# Changing a minibinder against a fructose-subfamily PTS IIA component

The starting design is an 84-residue minibinder: MFRRRRRRPLSPEFERLLEQAREALARPAGDPEAQAEMRRLIREAREVAPEDFFGWGIENEEELYDEDGRMDFEFLRVQIDLLD

Its target is an Enterobacteriaceae PTS system fructose subfamily IIA component: MTQLVLLSHGDIAVAIRDAAFDILGPRNNVHALALRVGDSPQSLALTLHTLLSPSADEPAVLMCDIAGGTPANVALKYGLQHPQTTVFAGLNLSMVLACMQDNSSYLSATDLLQAAHDGIIDISAKARNLTNRGQA

Structure prediction before any mutation:
């Protein structure tokens, strides 16, 4: 089963996982790792490696809060050594939900990126455009 | 557009250091001269262009190194490409 790991500074990953679990129910293959004050990149790397070692033969998806941050750098170094692992930065709830809804197979990297971007919408502009259409 | 509002231009000093870093990273990671050059470039970049250095995406100094204590050339090559 493809493993999904969310990684972030502080509780961002935990909060997003918990929100996704509230919406779709819990999943045993979805994990959240927090970099907390006092943690080192090495301790986070060890936790990630230990978490994924039982499923080393399976694809993994790592979603990190921000590119260039320690969580993303740890995840990237892991992905450089594990060809079946895909690493994203710019974690949002939309991409997590999309990944969880496809329980039977992992979405392609292109599909996940599309889902993440599709979740970022100026909904005020959409409402304004519908009003303008109605006035025509 | 927002595409035109991307990150500010890098300082000339940082661009020069970045070019030197690309050249050093093109050499084998086991080359002691390339390793020493990268260590010097990182140190200098932090001093002369600290705001531009933040854009390299190296939040913690320990991330510069691999498990053997050498500068992690594979990682650093990716980080430099991300500046684009």
């Amino acid at each position: 089963m493809t493993q999904l790991v969310l990684l972030s500074h502080g509780d961002i990953a935990v909060a997003i996982r918990d929100a996704a679990f509230d919406i779709l129910g819990p999943r045993n293959n979805v994990h959240a790792l927090a970099l907390r004050v006092g943690d080192s990149p090495q301790s986070l790397a060890l936790t990630l490696h230990t978490l994924l070692s039982p499923s080393a033969d399976e694809p993994a998806v790592l979603m990190c809060d921000i590119a260039g941050g320690t969580p993303a750098n740890v995840a990237l170094k892991y992905g450089l050594q594990h060809p079946q692992t895909t690493v994203f930065a710019g974690l949002n709830l939309s991409m997590v939900l999309a990944c969880m809804q496809d329980n039977s197979s992992y979405l392609s990297a292109t599909d996940l990126l599309q889902a993440a971007h599709d979740g970022i919408i100026d909904i005020s502009a959409k409402a304004r455009n519908l009003t303008n259409r109605g006035q025509a | 557009m927002f595409r035109r509002r991307r990150r500010r231009p890098l300082s000339p000093e940082f661009e020069r250091l970045l070019e030197q870093a690309r050249e050093a990273l093109a050499r084998p990671a086991g080359d002691p001269e390339a390793q020493a050059e990268m260590r010097r470039l990182i140190r200098e970049a932090r001093e002369v262009a600290p705001e531009d250095f933040f854009g390299w995406g190296i939040e913690n100094e320990e991330e510069l190194y691999d498990e053997d204590g050498r500068m992690d050339f594979e990682f650093l090559r990716v980080q430099i490409d991300l500046l684009d």

The binder sits on the target through a long loop and helix 4. In the loop, E59 hydrogen-bonds to the target's H9 and T70, E63 to its T70 and N73, and D72 forms a salt bridge with its K77. From helix 4, F75 rests on the target's N73, L76 and K77.

All structures and outcomes here come from computation rather than experiment. Each trial alters the running best, initially this design.

## Trial 1: E67F/Q79R

Loop residue E67 has no steady target contact, while Q79 in helix 4 hydrogen-bonds to the target's N73. How do phenylalanine and arginine fare?

The design ranks better and becomes the running best. F67 packs against the target's Q42, while R79 only grazes G68, N73 and L76. Binder E74 gains a hydrogen bond to target Q81, and V78 reaches target L80. Added packing may outweigh the lost bond, though neither change is isolated.

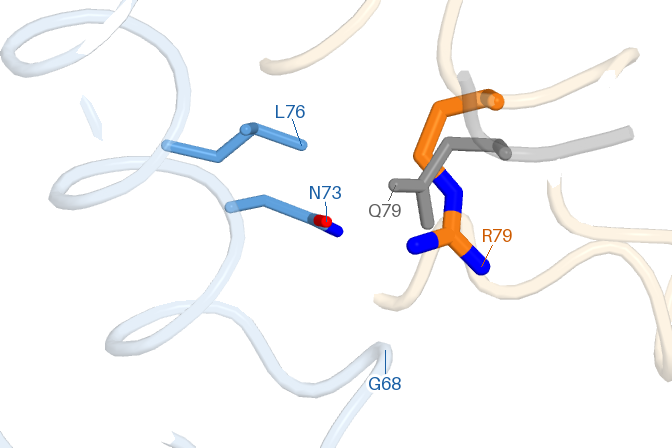
Q79R beside target G68, N73 and L76, with the old side chain gray, the new one orange and the target blue. Each close-up shows one of several predicted models, with close polar atoms joined by dashes; a bond that most other predictions lack is treated as absent in the text.

## Trial 2: F54A/Y65F/V78A

F54 in helix 3 makes no steady contact, loop residue Y65 bonds to target K77 through its backbone, and V78 in helix 4 touches target L76 and L80. What does trimming all three do?

The result ranks better, so all three changes carry forward. F65 keeps the backbone bond, which needs no hydroxyl, A78 retains only L80, and binder E62 packs on target Q42. These contacts do not clearly explain the gain.

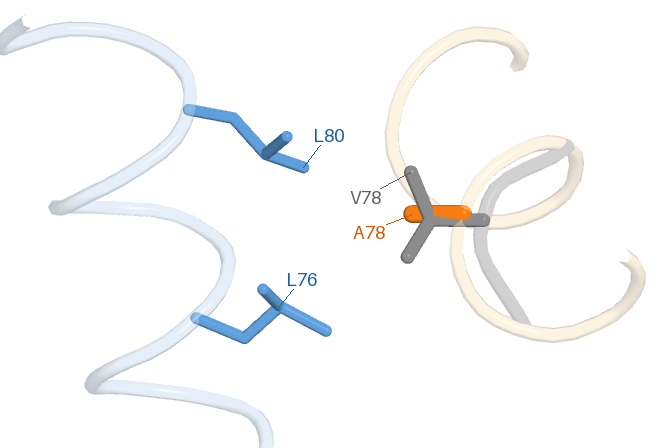
V78A with target L76 and L80.

## Trial 3: E23A/D68S

Neither E23 in helix 1 nor D68 in the loop steadily touches the target. Does removing their charges matter?

The design ranks about the same, and the running best stays. The new residues make no steady contact either, suggesting these charges contribute little.

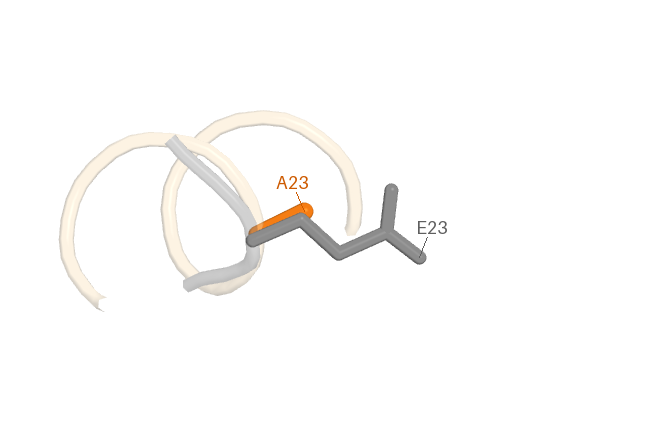
E23A, with no target residue near enough to draw.

## Trial 4: R3E/N60Y/E63Q

R3, near the N-terminus, has no steady contact. In the loop, N60 rests on target P41, while E63 packs on P41, T70 and N73 and hydrogen-bonds to the latter two. What follows from these replacements?

Predicted binding is far worse. Y60 packs on P41 and T70, but Q63 loses the side-chain hydrogen bonds. Binder G57 and R79 gain bonds, while E59 and F67 lose packing. A neutral amide may be a poor substitute for the carboxylate, though the other changes could contribute.

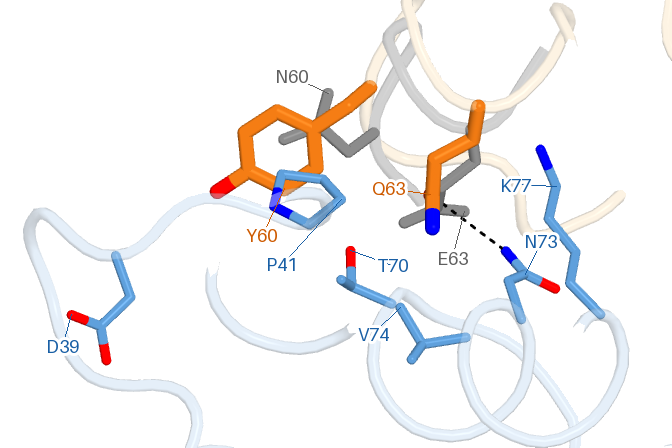
E63Q and N60Y with target D39, P41, T70, N73, V74 and K77.

## Trial 5: R3M/F75R

R3 lacks a steady partner, whereas F75 in helix 4 lies on the target's N73, L76 and K77. How do methionine and arginine compare?

This pair ranks far worse, and the model cannot place the binder reliably. Arginine probably suits the patch poorly, trading a flat nonpolar ring for a positive charge beside K77.

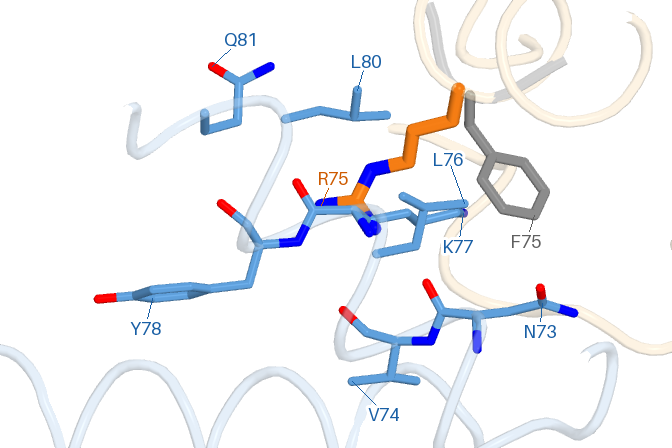
F75R laid onto the earlier design's pose, with target N73, V74, L76, K77, Y78, L80 and Q81.

## Trial 6: R46E/W56L

R46 in helix 2 and W56 in helix 3 have no steady target contacts. What comes of reversing one's charge and shrinking the other?

The design is predicted to bind better and becomes the running best. Neither new residue engages the target, but binder G57 gains a backbone bond with target G69, and R79 bonds to target N73 and the A67 backbone. Binder E62 loses its packing on Q42, and A78 on L80. The effect is presumably indirect, and the same new bonds did not rescue trial 4.

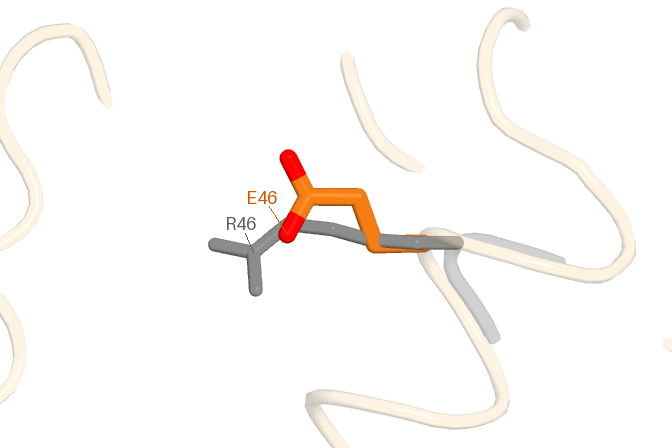
R46E, with no target residue close enough to show.

## Trial 7: E59L/E62Q/F67Q

In the loop, E59 hydrogen-bonds to target H9 and T70 and packs on G69. E62 rests on target P41, and F67 on Q42. How does the loop respond?

The variant ranks far worse. Q62 gains packing and a hydrogen bond with Q42, but Q67 has no steady contact and L59 merely brushes G69. Leucine cannot replace the carboxylate's hydrogen bonds, a likely part of the cost.

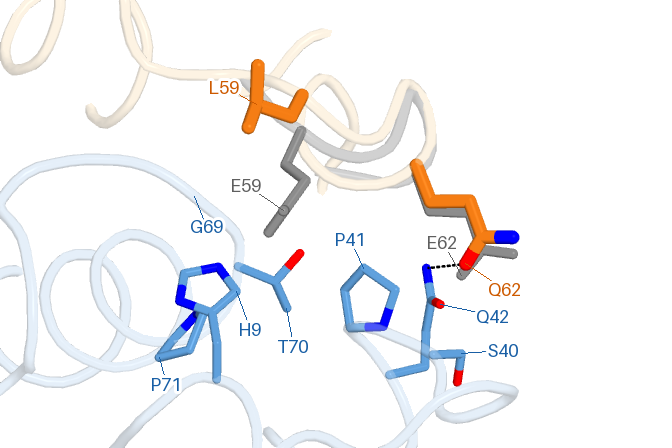
E59L and E62Q with target H9, S40, P41, Q42, G69, T70 and P71.

## Trial 8: E61P/L82M

Loop residue E61 has no steady contact, and L82 in helix 4 skims target L76. What do proline and methionine bring?

The ranking is essentially unchanged, and the running best stays. M82 packs on L76 and binder E62 makes a backbone bond to target Q42, but the G57 and R79 bonds from trial 6 disappear. Gains and losses may cancel, or each may matter little.

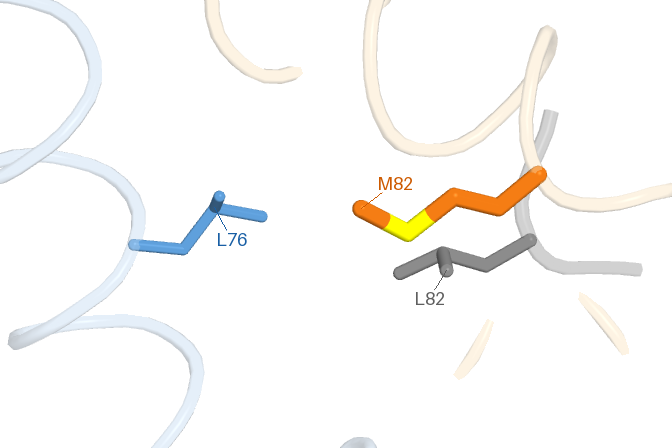
L82M beside target L76.

## Trial 9: E59D/N60S

E59 bonds to target H9 and T70, and its neighbor N60 packs on target P41. What happens when both are shortened?

The design is predicted to bind worse. D59 still packs on target G69 but loses its hydrogen bonds, and S60 hardly reaches P41. Aspartate keeps the charge but, one carbon shorter, apparently lacks the reach.

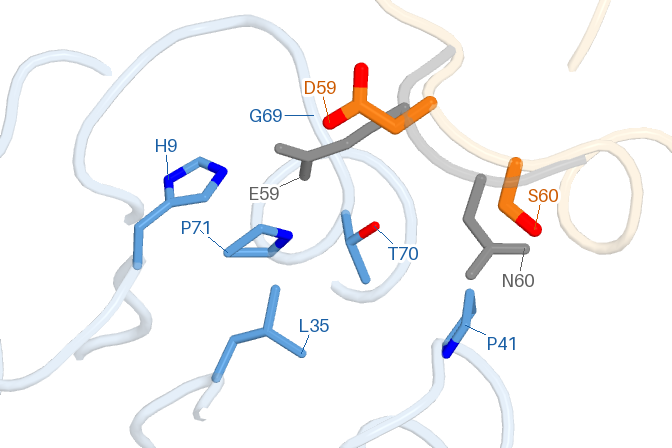
E59D and N60S with target H9, L35, P41, G69, T70 and P71.

## Trial 10: E59D/F67M

Here the change at E59, partner of target H9 and T70, accompanies one at F67, which rests on target Q42. How does this pairing rank?

It ranks worse. D59 again keeps only G69, and M67 finds no steady contact. The repeated pattern strengthens the case for glutamate's length, although losing the ring may also cost something.

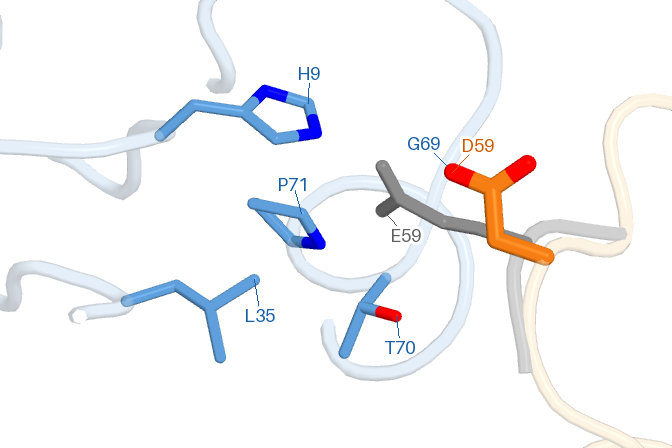
E59D with target H9, L35, G69, T70 and P71.

## Trial 11: F2L/E62V

F2, near the N-terminus, has no steady contact, while loop residue E62 packs on target P41. What do two smaller aliphatic residues do?

Predicted binding is worse. L2 stays unengaged, and V62 packs on target Q42 instead of P41. A short, branched side chain may cover the proline less well, but F2L cannot be excluded.

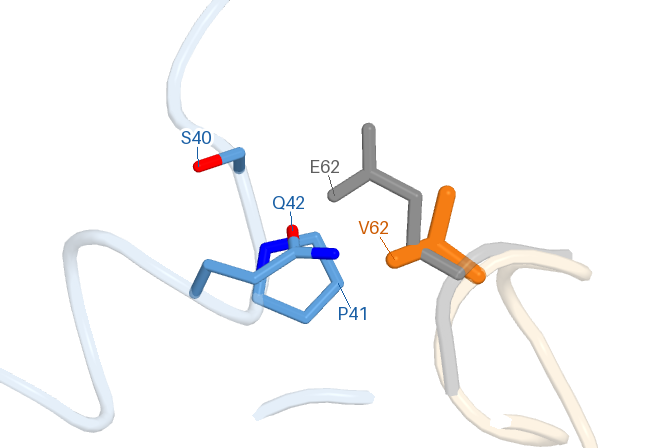
E62V with target S40, P41 and Q42.

## Trial 12: D72S/L82F

Loop residue D72 forms a salt bridge with target K77, and L82 lightly touches target L76. How does exchanging charge for bulk work out?

The design ranks worse. F82 packs on L76, but S72 only grazes K77, and the G57 and R79 bonds from trial 6 vanish. Trial 8 lost those bonds without penalty, so the missing salt bridge is the likelier cause.

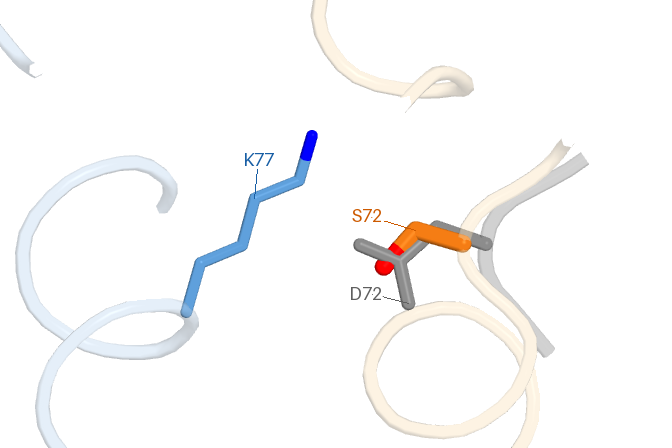
D72S beside target K77.

## Trial 13: F2L/F75M

F2 has no steady partner, and F75 spans the target's N73, L76 and K77. What if both rings give way to nonpolar chains?

The variant is predicted to bind far worse. M75 keeps only K77. With F2L also present in the milder decline of trial 11, the ring at 75 looks important: being nonpolar seems insufficient without its broad face.

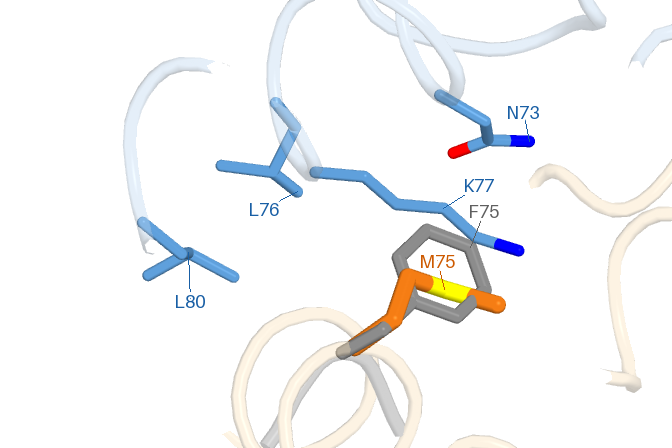
F75M with target N73, L76, K77 and L80.

## Trial 14: F2G/I58Q

F2 makes no steady contact, and loop residue I58 just brushes target N73. How do glycine and glutamine fare?

They rank far worse. Q58 skims target G68 and N73. Binder F67 and A78 gain packing on target A45 and L80, while the trial 6 bonds disappear. The contacts do not explain so large a drop; I58 may help hold the loop's shape.

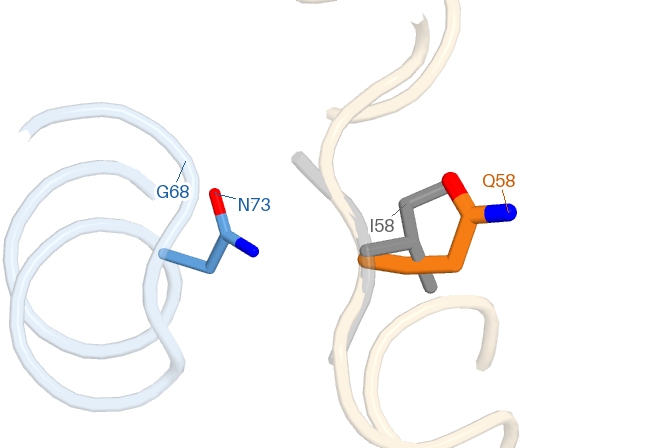
I58Q with target G68 and N73.

## Trial 15: F53Y/F73H/E74A

Binder F53 in helix 3 and F73 in helix 4 lack steady contacts, while E74 packs on target L80. What is the combined effect?

The design ranks worse, although binder F67 gains packing on target A45 and H49, and E62 a backbone bond to Q42. A74 scarcely reaches L80. That lost packing may matter, or the more polar rings may unsettle the binder.

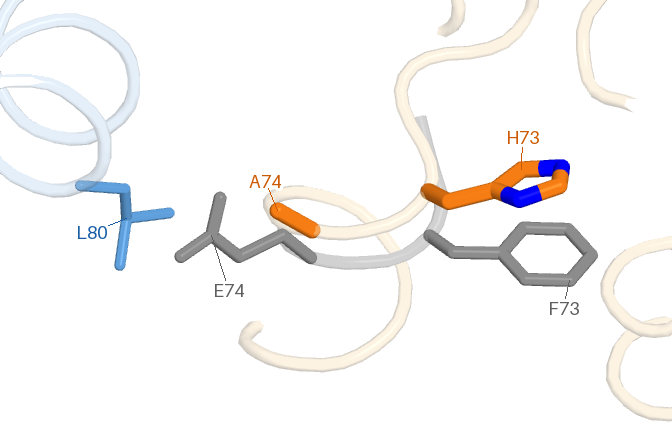
E74A and F73H with target L80.

## Trial 16: R5L/E63L/F65R

R5, near the N-terminus, has no steady contact. E63 hydrogen-bonds to target T70 and N73, and the backbones of E63 and F65 both bond to target K77. Where do these changes lead?

The result ranks far worse, with no dependable binding position. Leucine cannot make E63's side-chain bonds, and arginine may bring like charge near K77; either could be responsible.

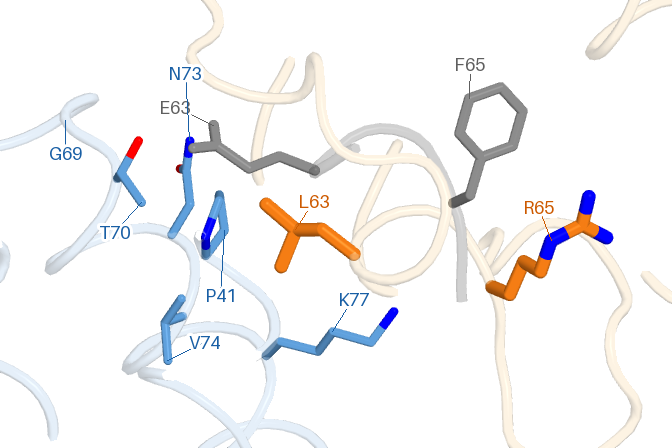
E63L and F65R with target P41, G69, T70, N73, V74 and K77.

## Trial 17: D72P/A78V

D72 pairs with target K77, while A78 in helix 4 lightly touches target L76 and L80. What happens with proline and a restored valine?

Predicted binding is far worse. V78 packs on L80, but P72 loses the salt bridge, and binder F65 loses its backbone bond to K77. Since earlier designs accommodated valine, proline is the stronger suspect, removing charge and perhaps distorting the loop.

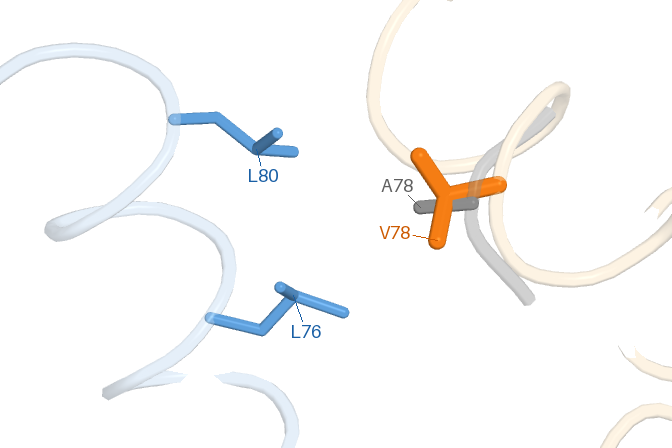
A78V with target L76 and L80.

## Trial 18: E63H/F75E/R79Y

E63, F75 and R79 all contact target N73, with E63 also bonding to T70, F75 covering L76 and K77, and R79 bonding to the A67 backbone. How does replacing them together rank?

It ranks far worse, and the binder's placement becomes uncertain. Losing both the carboxylate at 63 and the ring at 75 fits the earlier declines, though no single change can be blamed.

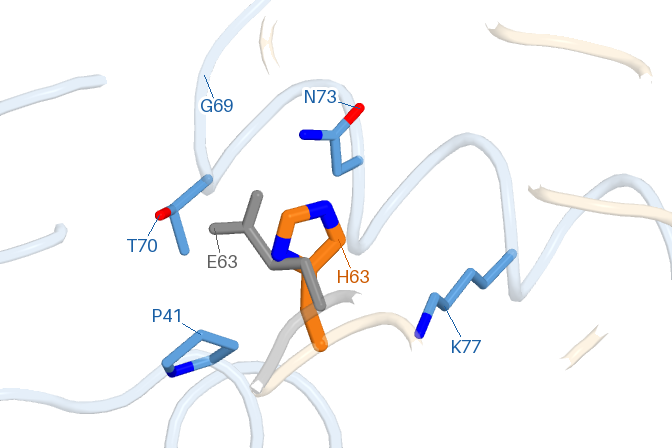
E63H laid onto the earlier design's pose, with target P41, G69, T70, N73 and K77.

## The resulting design

The overall best comes from trial 6 and carries F54A/R46E/W56L/Y65F/E67F/V78A/Q79R: MFRRRRRRPLSPEFERLLEQAREALARPAGDPEAQAEMRRLIREAEEVAPEDFAGLGIENEEELFDFDGRMDFEFLRARIDLLD

It ranks far better than the start, with a confidently predicted interface.

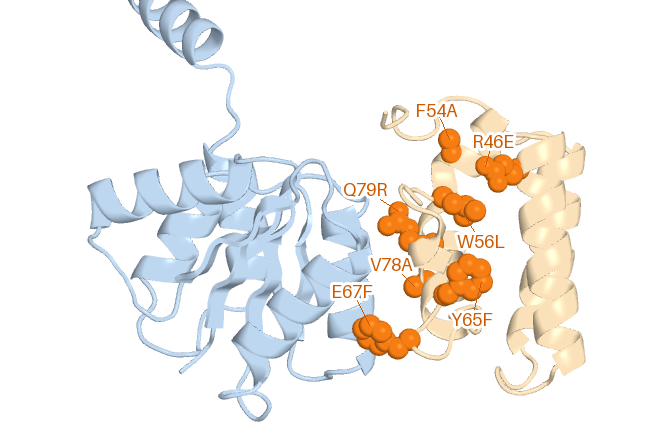
The final complex, with the target pale blue, the binder pale orange and side chains that differ from the start as orange spheres.

## What this target wants from a binder

Although the changes always came in groups, the predictions consistently favor glutamate at binder position 59, long enough to bond to target H9 and T70, and glutamate at 63 for target T70 and N73. They also favor phenylalanine at 75, across target N73, L76 and K77, and aspartate at 72 to pair with K77, which the loop backbone holds as well.

Support is weaker for the surrounding binder residues: N60 and E62 on target P41, F67 on Q42, E74 on L80, and R79 bonding to N73 and the A67 backbone.

The predictions argue against shortening or neutralizing the key acids, replacing the ring at 75, putting proline at 72, or adding positive charge near target K77. Extra peripheral packing does not appear to repay such losses, and positions with little target contact still deserve care, since changing them can shift the ranking either way.